# Designing a minibinder for an Hsp90 ATPase activator homologue

The target is the Activator of Hsp90 ATPase homologue 1/2-like C-terminal domain-containing protein from Bacteroidota.

Target sequence: MATNISKITINATVQKVWDVLTKPEFVKLWQFGSELQTTWKVNSDIKFITEWEGQTFKQWGKVLEMRQNELIKYSLFAPRPDLEDKPENYFVMNYVLTNNNGKTKLEIIQEDNRPNAIQEEEQGEENPILKSLKEIAETN

Starting binder sequence: GKIRVYDKSLDLTEEQEELVKKVAEEIEKLKDPKEAMKLAKKRMKLLKKKGVKKVAFVILFPYFRSVQLQIGPVKLQ

In silico complex, binder last:
């Protein structure tokens, strides 16, 4: 079991950061062109779809909790050659947003219960994916 | 955090298997996900040129989710 945490401060409102996290057109920008498909209703499906040379590949899960401008929580199975589609092989993603004097503190928390989960040190803007998310939020 | 690559392949020659493993190792050495994806896409073209018909790469980015690239039909489940 691992709990992998990333923290960044974004010079944008919590509403704008929420939009970058939840709207497919923004998600595509910071997630390598992945198409997000979900209603964001609790217990509904969430899917991330990528295409490569006419083939589609999916990761899927369930929306677990939503609190507008505060929390997004969903489970996700990312297929891997050594992992079966079983509950223990899903990880849980948490996006936690806090208003900090008109800016947003964003925490992305990955709860990884998969076999041989690796505990990583806390990260911030040095992660290029998080830096991209921050730049998109600050310029749109 | 460290990028990790899992691969699965079918019907490869020994030479092609070694090339697939070398490709996975090259991608794992990179720390920048954007550079890793650029390299991965470039190496997929090379593998096709070398006759690889059935290979899947699952690229795990720390603190994030994975991305899958594939030649031909390969089932991960």
């Amino acid at each position: 079991m691992a709990t992998n945490i990333s923290k960044i401060t974004i010079n944008a409102t919590v509403q704008k950061v929420w939009d970058v996290l939840t709207k497919p057109e923004f998600v595509k920008l910071w997630q390598f062109g992945s198409e997000l498909q979900t209603t964001w209703k609790v217990n509904s499906d969430i899917k991330f779809i990528t295409e490569w040379e006419g083939q589609t590949f999916k990761q899927w899960g369930k929306v677990l909790e939503m609190r507008q401008n505060e929390l997004i929580k969903y489970s996700l199975f990312a297929p891997r050659p050594d992992l079966e589609d079983k509950p223990e092989n899903y990880f849980v993603m948490n996006y936690v947003l806090t208003n900090n004097n008109g800016k947003t503190k964003l925490e992305i928390i990955q709860e990884d219960n998969r076999p041989n989960a690796i505990q990583e040190e806390e990260q911030g803007e040095e992660n290029p994916i998080l830096k991209s998310l921050k730049e998109i939020a600050e310029t749109n | 955090g460290k990028i990790r690559v899992y691969d699965k392949s079918l019907d490869l020659t020994e030479e092609q298997e070694e090339l697939v493993k070398k490709v996975a190792e090259e991608i794992e050495k990179l720390k920048d996900p954007k550079e890793a994806m650029k390299l991965a896409k470039k190496r997929m073209k090379l593998l096709k040129k070398k006759g690889v018909k059935k290979v899947a790469f699952v690229i795990l980015f720390p603190y994030f989710r994975s991305v899958q690239l594939q030649i031909g039909p390969v089932k991960l489940q």

The structures and binding effects described here, however plausible, are computed and have not been measured.

## The binder's sheet

Q: What do L69M and Q70H together do to affinity for the target?

A: They are predicted to lower it. In the binder's third strand, L69 rests against target W52 and Q70 against target F57. The candidate cannot be placed reliably, so its contacts are unknown, and neither edit can be blamed alone.

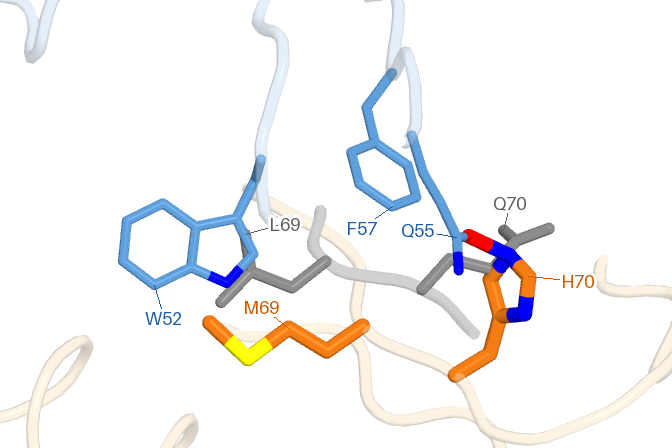
L69M and Q70H near target W52, Q55 and F57, with old side chains gray, new ones orange and target residues blue. Here and below, any dashes link polar atoms that lie close in one sampled model; some don't hold up in repeat predictions, and the text doesn't count them.

Q: Does Y6K make the binder bind better?

A: No, predicted binding is worse. Y6, in the first strand, lies against target R80 and P81 and hydrogen-bonds to R80. No dependable pose emerges with lysine, which lacks the ring and may be repelled by the arginine.

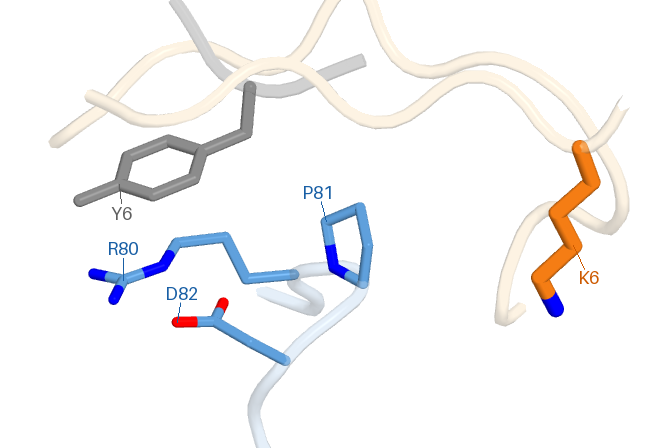
Y6K laid onto the earlier pose, near target R80, P81 and D82.

Q: How would binding shift if the binder took on F64G?

A: It is predicted to strengthen greatly, and F64G enters the parent sequence. In the third strand, F64 contacts target W30, Q31, F32 and I129, with a backbone hydrogen bond to Q110. Glycine only grazes target Q59, L76, A78 and F91, but the whole binder shifts.

The backbones of binder G1 and K2 now hydrogen-bond to target E120, and binder M37 meets target W52. Some contacts are lost, including binder K48's salt bridge to target E53. Removing the bulky ring may let the binder settle into a better overall fit.

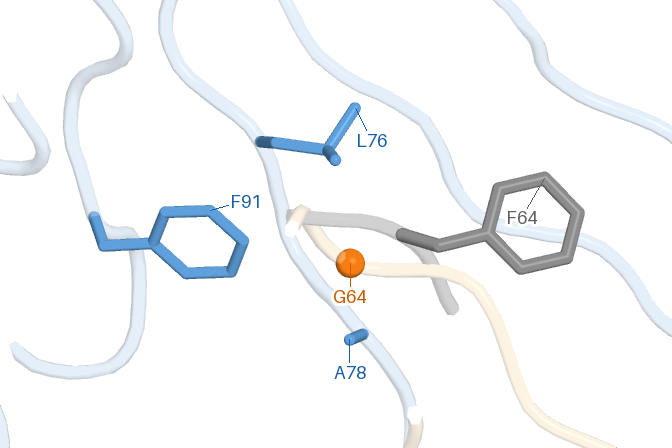
F64G near target L76, A78 and F91, with the old binder laid onto the new pose.

Q: Is Y6N an upgrade?

A: No, it is a large predicted downgrade. In the shifted pose, Y6 still leans on target R80 and P81, while the asparagine candidate has no trustworthy placement. Together with Y6K, this suggests that the target loop prefers a broad aromatic surface.

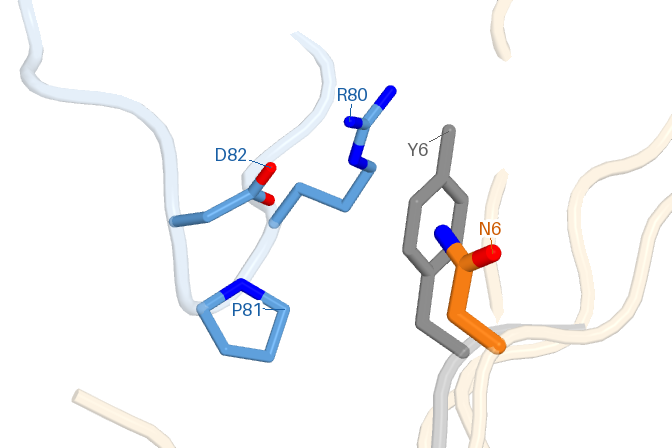
Y6N near target R80, P81 and D82.

## Around target F32 and P128

Q: Does a candidate with D32W and P33F retain, exceed or fall short of the parent sequence's binding?

A: It falls far short in the predictions. Binder loop residue D32 touches target P128, and P33, in the binder's second helix, meets target F32 and I129. The new contacts are uncertain, though the large rings may crowd this corner.

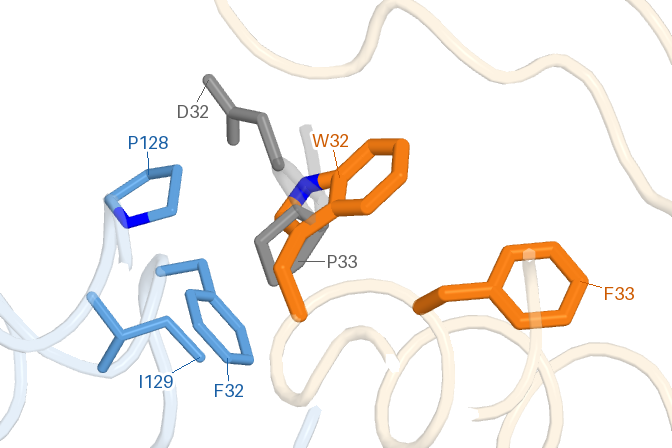
D32W and P33F laid onto the earlier pose, near target F32, P128 and I129.

Q: For binding, is D32M an upgrade or a downgrade?

A: A steep downgrade, as modelled. Methionine keeps the contact with target P128, and binder R65 gains a hydrogen bond to target S34. However, binder G1, L60 and F61 lose their respective contacts with target E120, R80 and F32, so the cost may be spread across the interface.

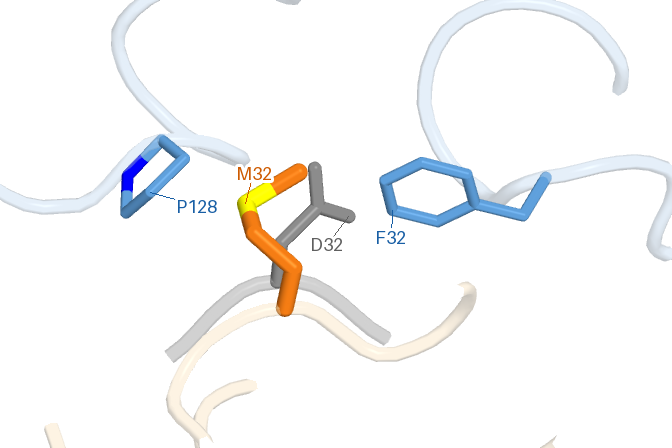
D32M near target F32 and P128.

Q: What happens to affinity with K2H and F61M?

A: Computed affinity drops. Near the binder's N-terminus, histidine replaces K2's backbone hydrogen bond to target E120 with hydrogen bonds to E120 and Q123. In the second strand, methionine gives up F61's contact with target F32, and binder R65 also loses its bond to target Q59. The lost aromatic pairing may matter, but the edits are not tested separately.

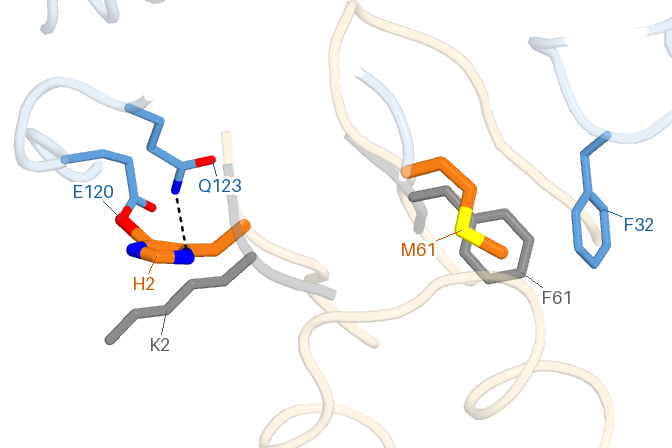
K2H and F61M near target F32, E120 and Q123.

Q: Does D32L improve binding?

A: No, binding is expected to be much weaker. D32 sits against target P128, whereas the leucine candidate finds no convincing pose. Every hydrophobic replacement tried here fares badly, which suggests that aspartate's charge or polarity suits this binder loop.

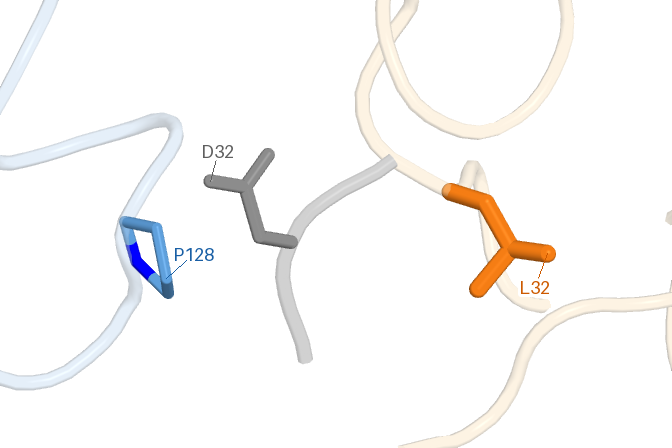
D32L laid onto the earlier pose, beside target P128.

## The binder's strands and N-terminus

Q: How would binding respond to A56L?

A: It is predicted to strengthen markedly, and A56L joins the parent sequence. Alanine in the second strand makes no lasting target contact, and leucine only brushes target P81. Elsewhere, binder L76 gains contact with target R80, and binder Q77 hydrogen-bonds to the backbone of target L83. Leucine may help indirectly, by positioning the binder's tail along this loop.

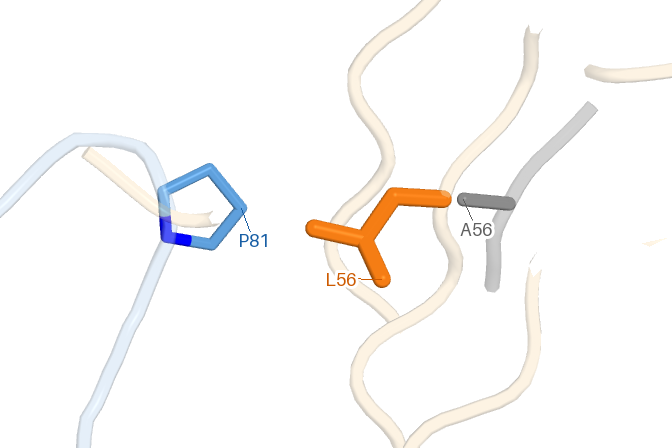
A56L beside target P81.

Q: Is the pair R65Y and S66R an upgrade?

A: No, the models make it a major downgrade. Both original third-strand residues hydrogen-bond to target Q59, and R65 also bonds to target Q31. Tyrosine instead bonds to the target backbone at Q31 and F32, and the new arginine to the backbone at P79. Losing the Q59 bonds may contribute, as may lost contacts with target E53, E120 and P128.

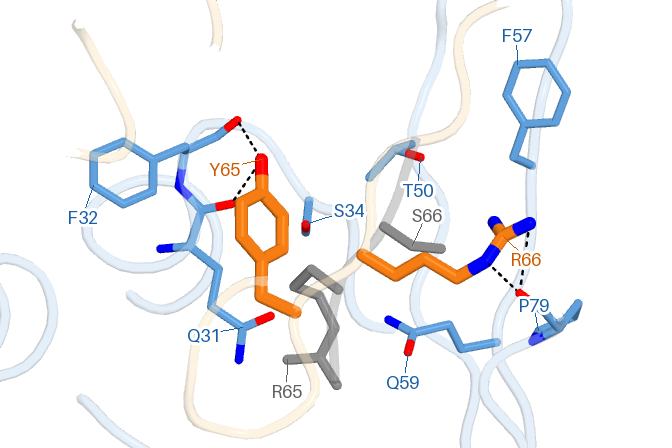
R65Y and S66R among target Q31, F32, S34, T50, F57, Q59 and P79.

Q: Does G1N retain, exceed or fall short of the parent sequence's binding?

A: It roughly retains the predicted binding and is not carried forward. Asparagine preserves the terminal glycine's backbone hydrogen bonds to target E120 and Q123 and adds others, including bonds to the target backbone at I5 and E121. These may only repay the cost of shedding water.

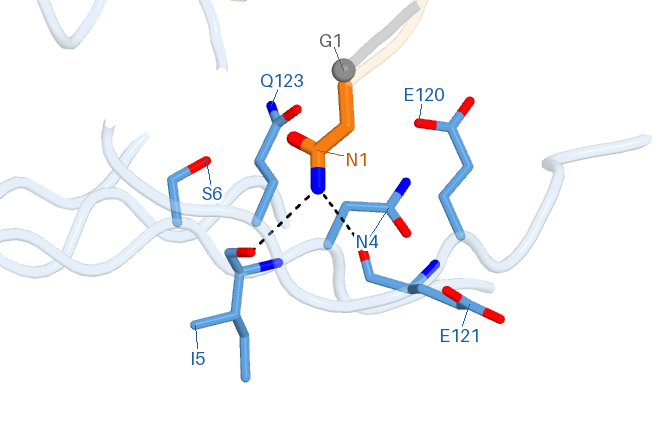
G1N near target N4, I5, S6, E120, E121 and Q123.

Q: Is L69F an upgrade or a downgrade for binding?

A: A large predicted downgrade. Both side chains reach target W52 from the third strand, but binder R65 loses its hydrogen bond to target Q59. The ring may nudge the strand out of position.

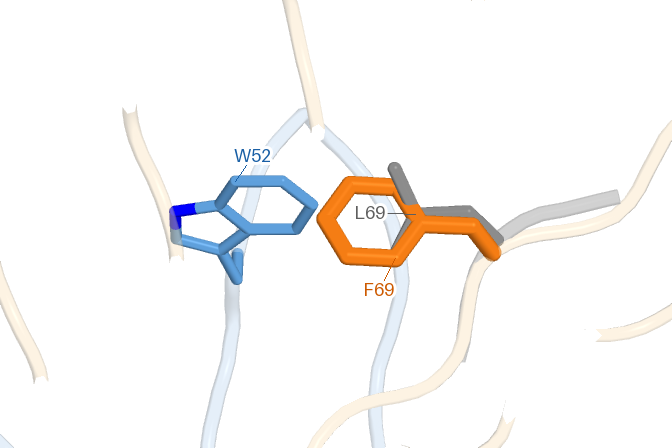
L69F beside target W52.

Q: What does L56M do to affinity?

A: It lowers the modelled affinity. Leucine's light touch on target P81 disappears, and methionine forms no stable target contact. That small difference explains little, though branched leucine may brace the second strand better than flexible methionine or small alanine.

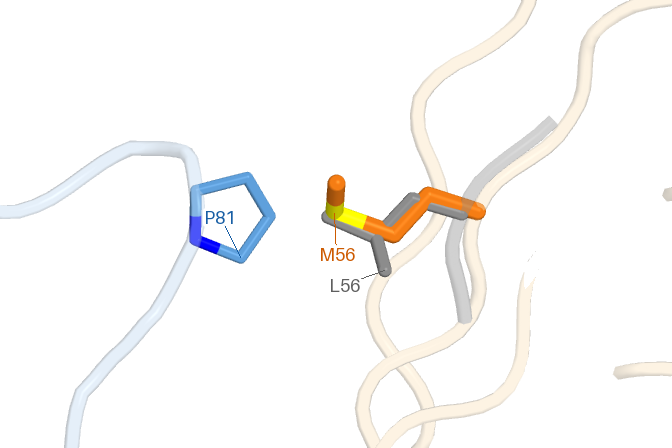
L56M beside target P81.

Q: Does G1L help the binder hold the target?

A: No, predicted binding is far worse. The terminal backbone bonds to target E120 and Q123 vanish with nothing in their place. Contacts with target F32, R80 and L83 go too. Since asparagine is tolerated, leucine's hydrophobicity seems a likelier problem than size alone.

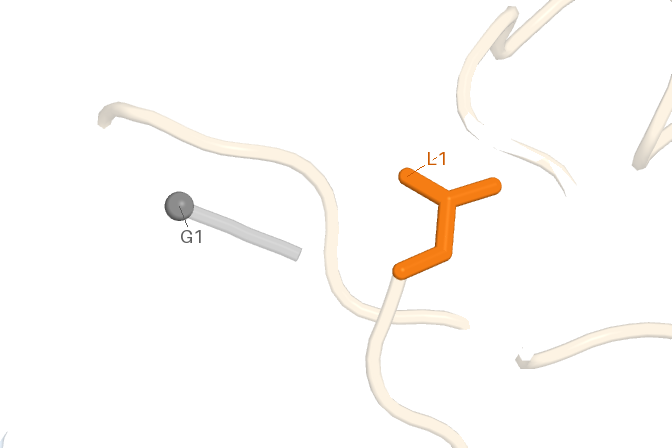
G1L, with the old binder laid onto the new pose.

## Around target R114, Q59 and E53

Q: How would binding shift with L60E and S66G?

A: It is expected to strengthen, and both edits enter the parent sequence. In the second strand, position 60 trades contact with target R80 for a salt bridge to target R114. In the third, glycine gives up serine's hydrogen bond to target Q59 and only skims T50, F57 and Q59.

Binder V58, L69 and Q70 gain contacts with target F57, E53 and Q55 respectively, while some other packing is lost. Charge pairing and a closer-lying strand could both help, but their shares cannot be separated.

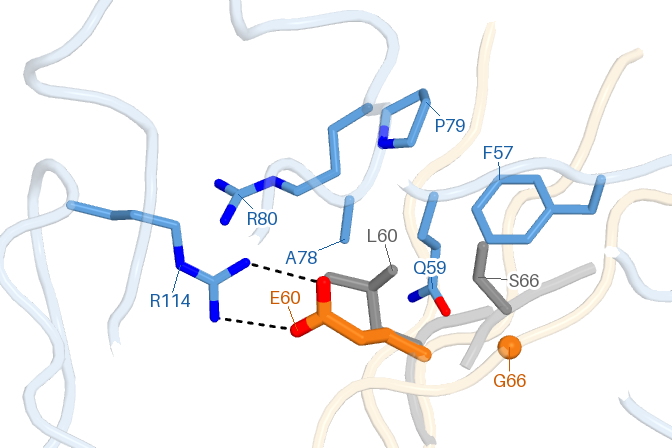
L60E and S66G among target F57, Q59, A78, P79, R80 and R114.

Q: Is K41R an upgrade?

A: No, it is more of a predicted sidegrade, so lysine stays. Either residue forms a salt bridge from the second helix to target E53, although arginine loses contact with target W52. The positive charge is probably what counts.

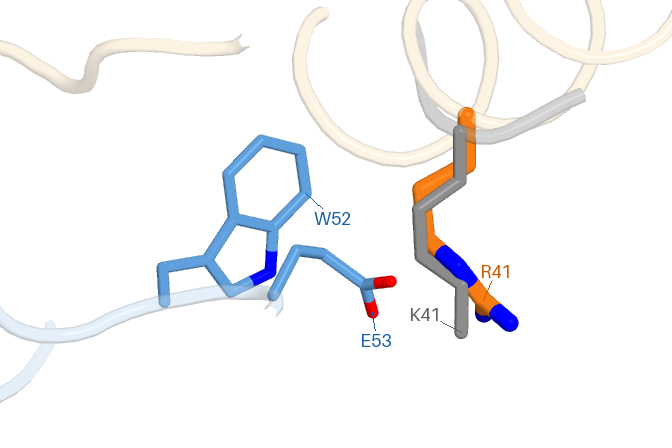
K41R near target W52 and E53.

Q: With E60Q and L76K, does the candidate match, exceed or fall short of the parent sequence?

A: Its computed binding falls short. Neutral glutamine loses the salt bridge to target R114, instead touching target R80 and bonding to the backbone of A78. In the binder's tail, lysine keeps leucine's contact with target P79 but loses R80 and P81. Binder R65 also exchanges its bond to target Q59 for one to Y74. Either edit could be responsible.

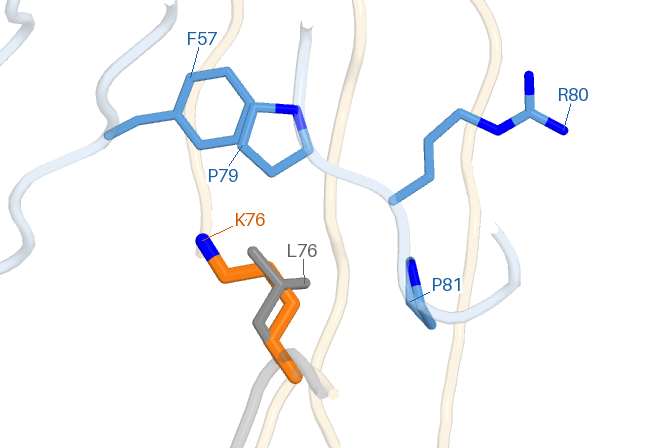
L76K near target F57, P79, R80 and P81.

## The whole interface

The best candidate carries A56L, L60E, F64G and S66G, and is predicted to bind far better than the starting sequence.

Final binder sequence: GKIRVYDKSLDLTEEQEELVKKVAEEIEKLKDPKEAMKLAKKRMKLLKKKGVKKVLFVIEFPYGRGVQLQIGPVKLQ

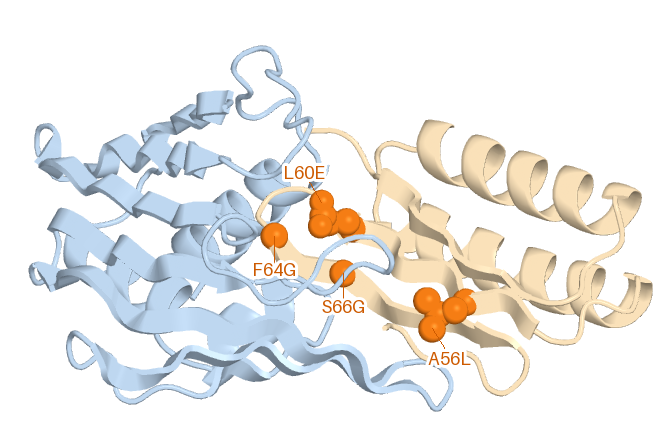
The final complex, with the target pale blue, the binder pale orange and side chains that differ from the start as orange spheres.

The predictions favor glycine at binder position 64 and leucine at 56, each a large gain on its own despite little direct contact. They also favor an acidic E60 facing target R114, combined with glycine at 66.

The rest of the modelled interface rests on aromatic Y6 and hydrophobic L76 along the target's R80–P81 loop, F61 against target F32, and leucine at 69 against target W52. Polar support comes from binder R65 bonding to target Q31 and Q59, a positive side chain at 41 facing target E53, and glycine or asparagine at position 1 beside target E120 and Q123.

The predictions argue against hydrophobic replacements at binder positions 1 and 32, phenylalanine at 64 or 69, and swapping Y6's ring for a polar chain. They reward the fit of the whole binder more than extra contacts at any one residue.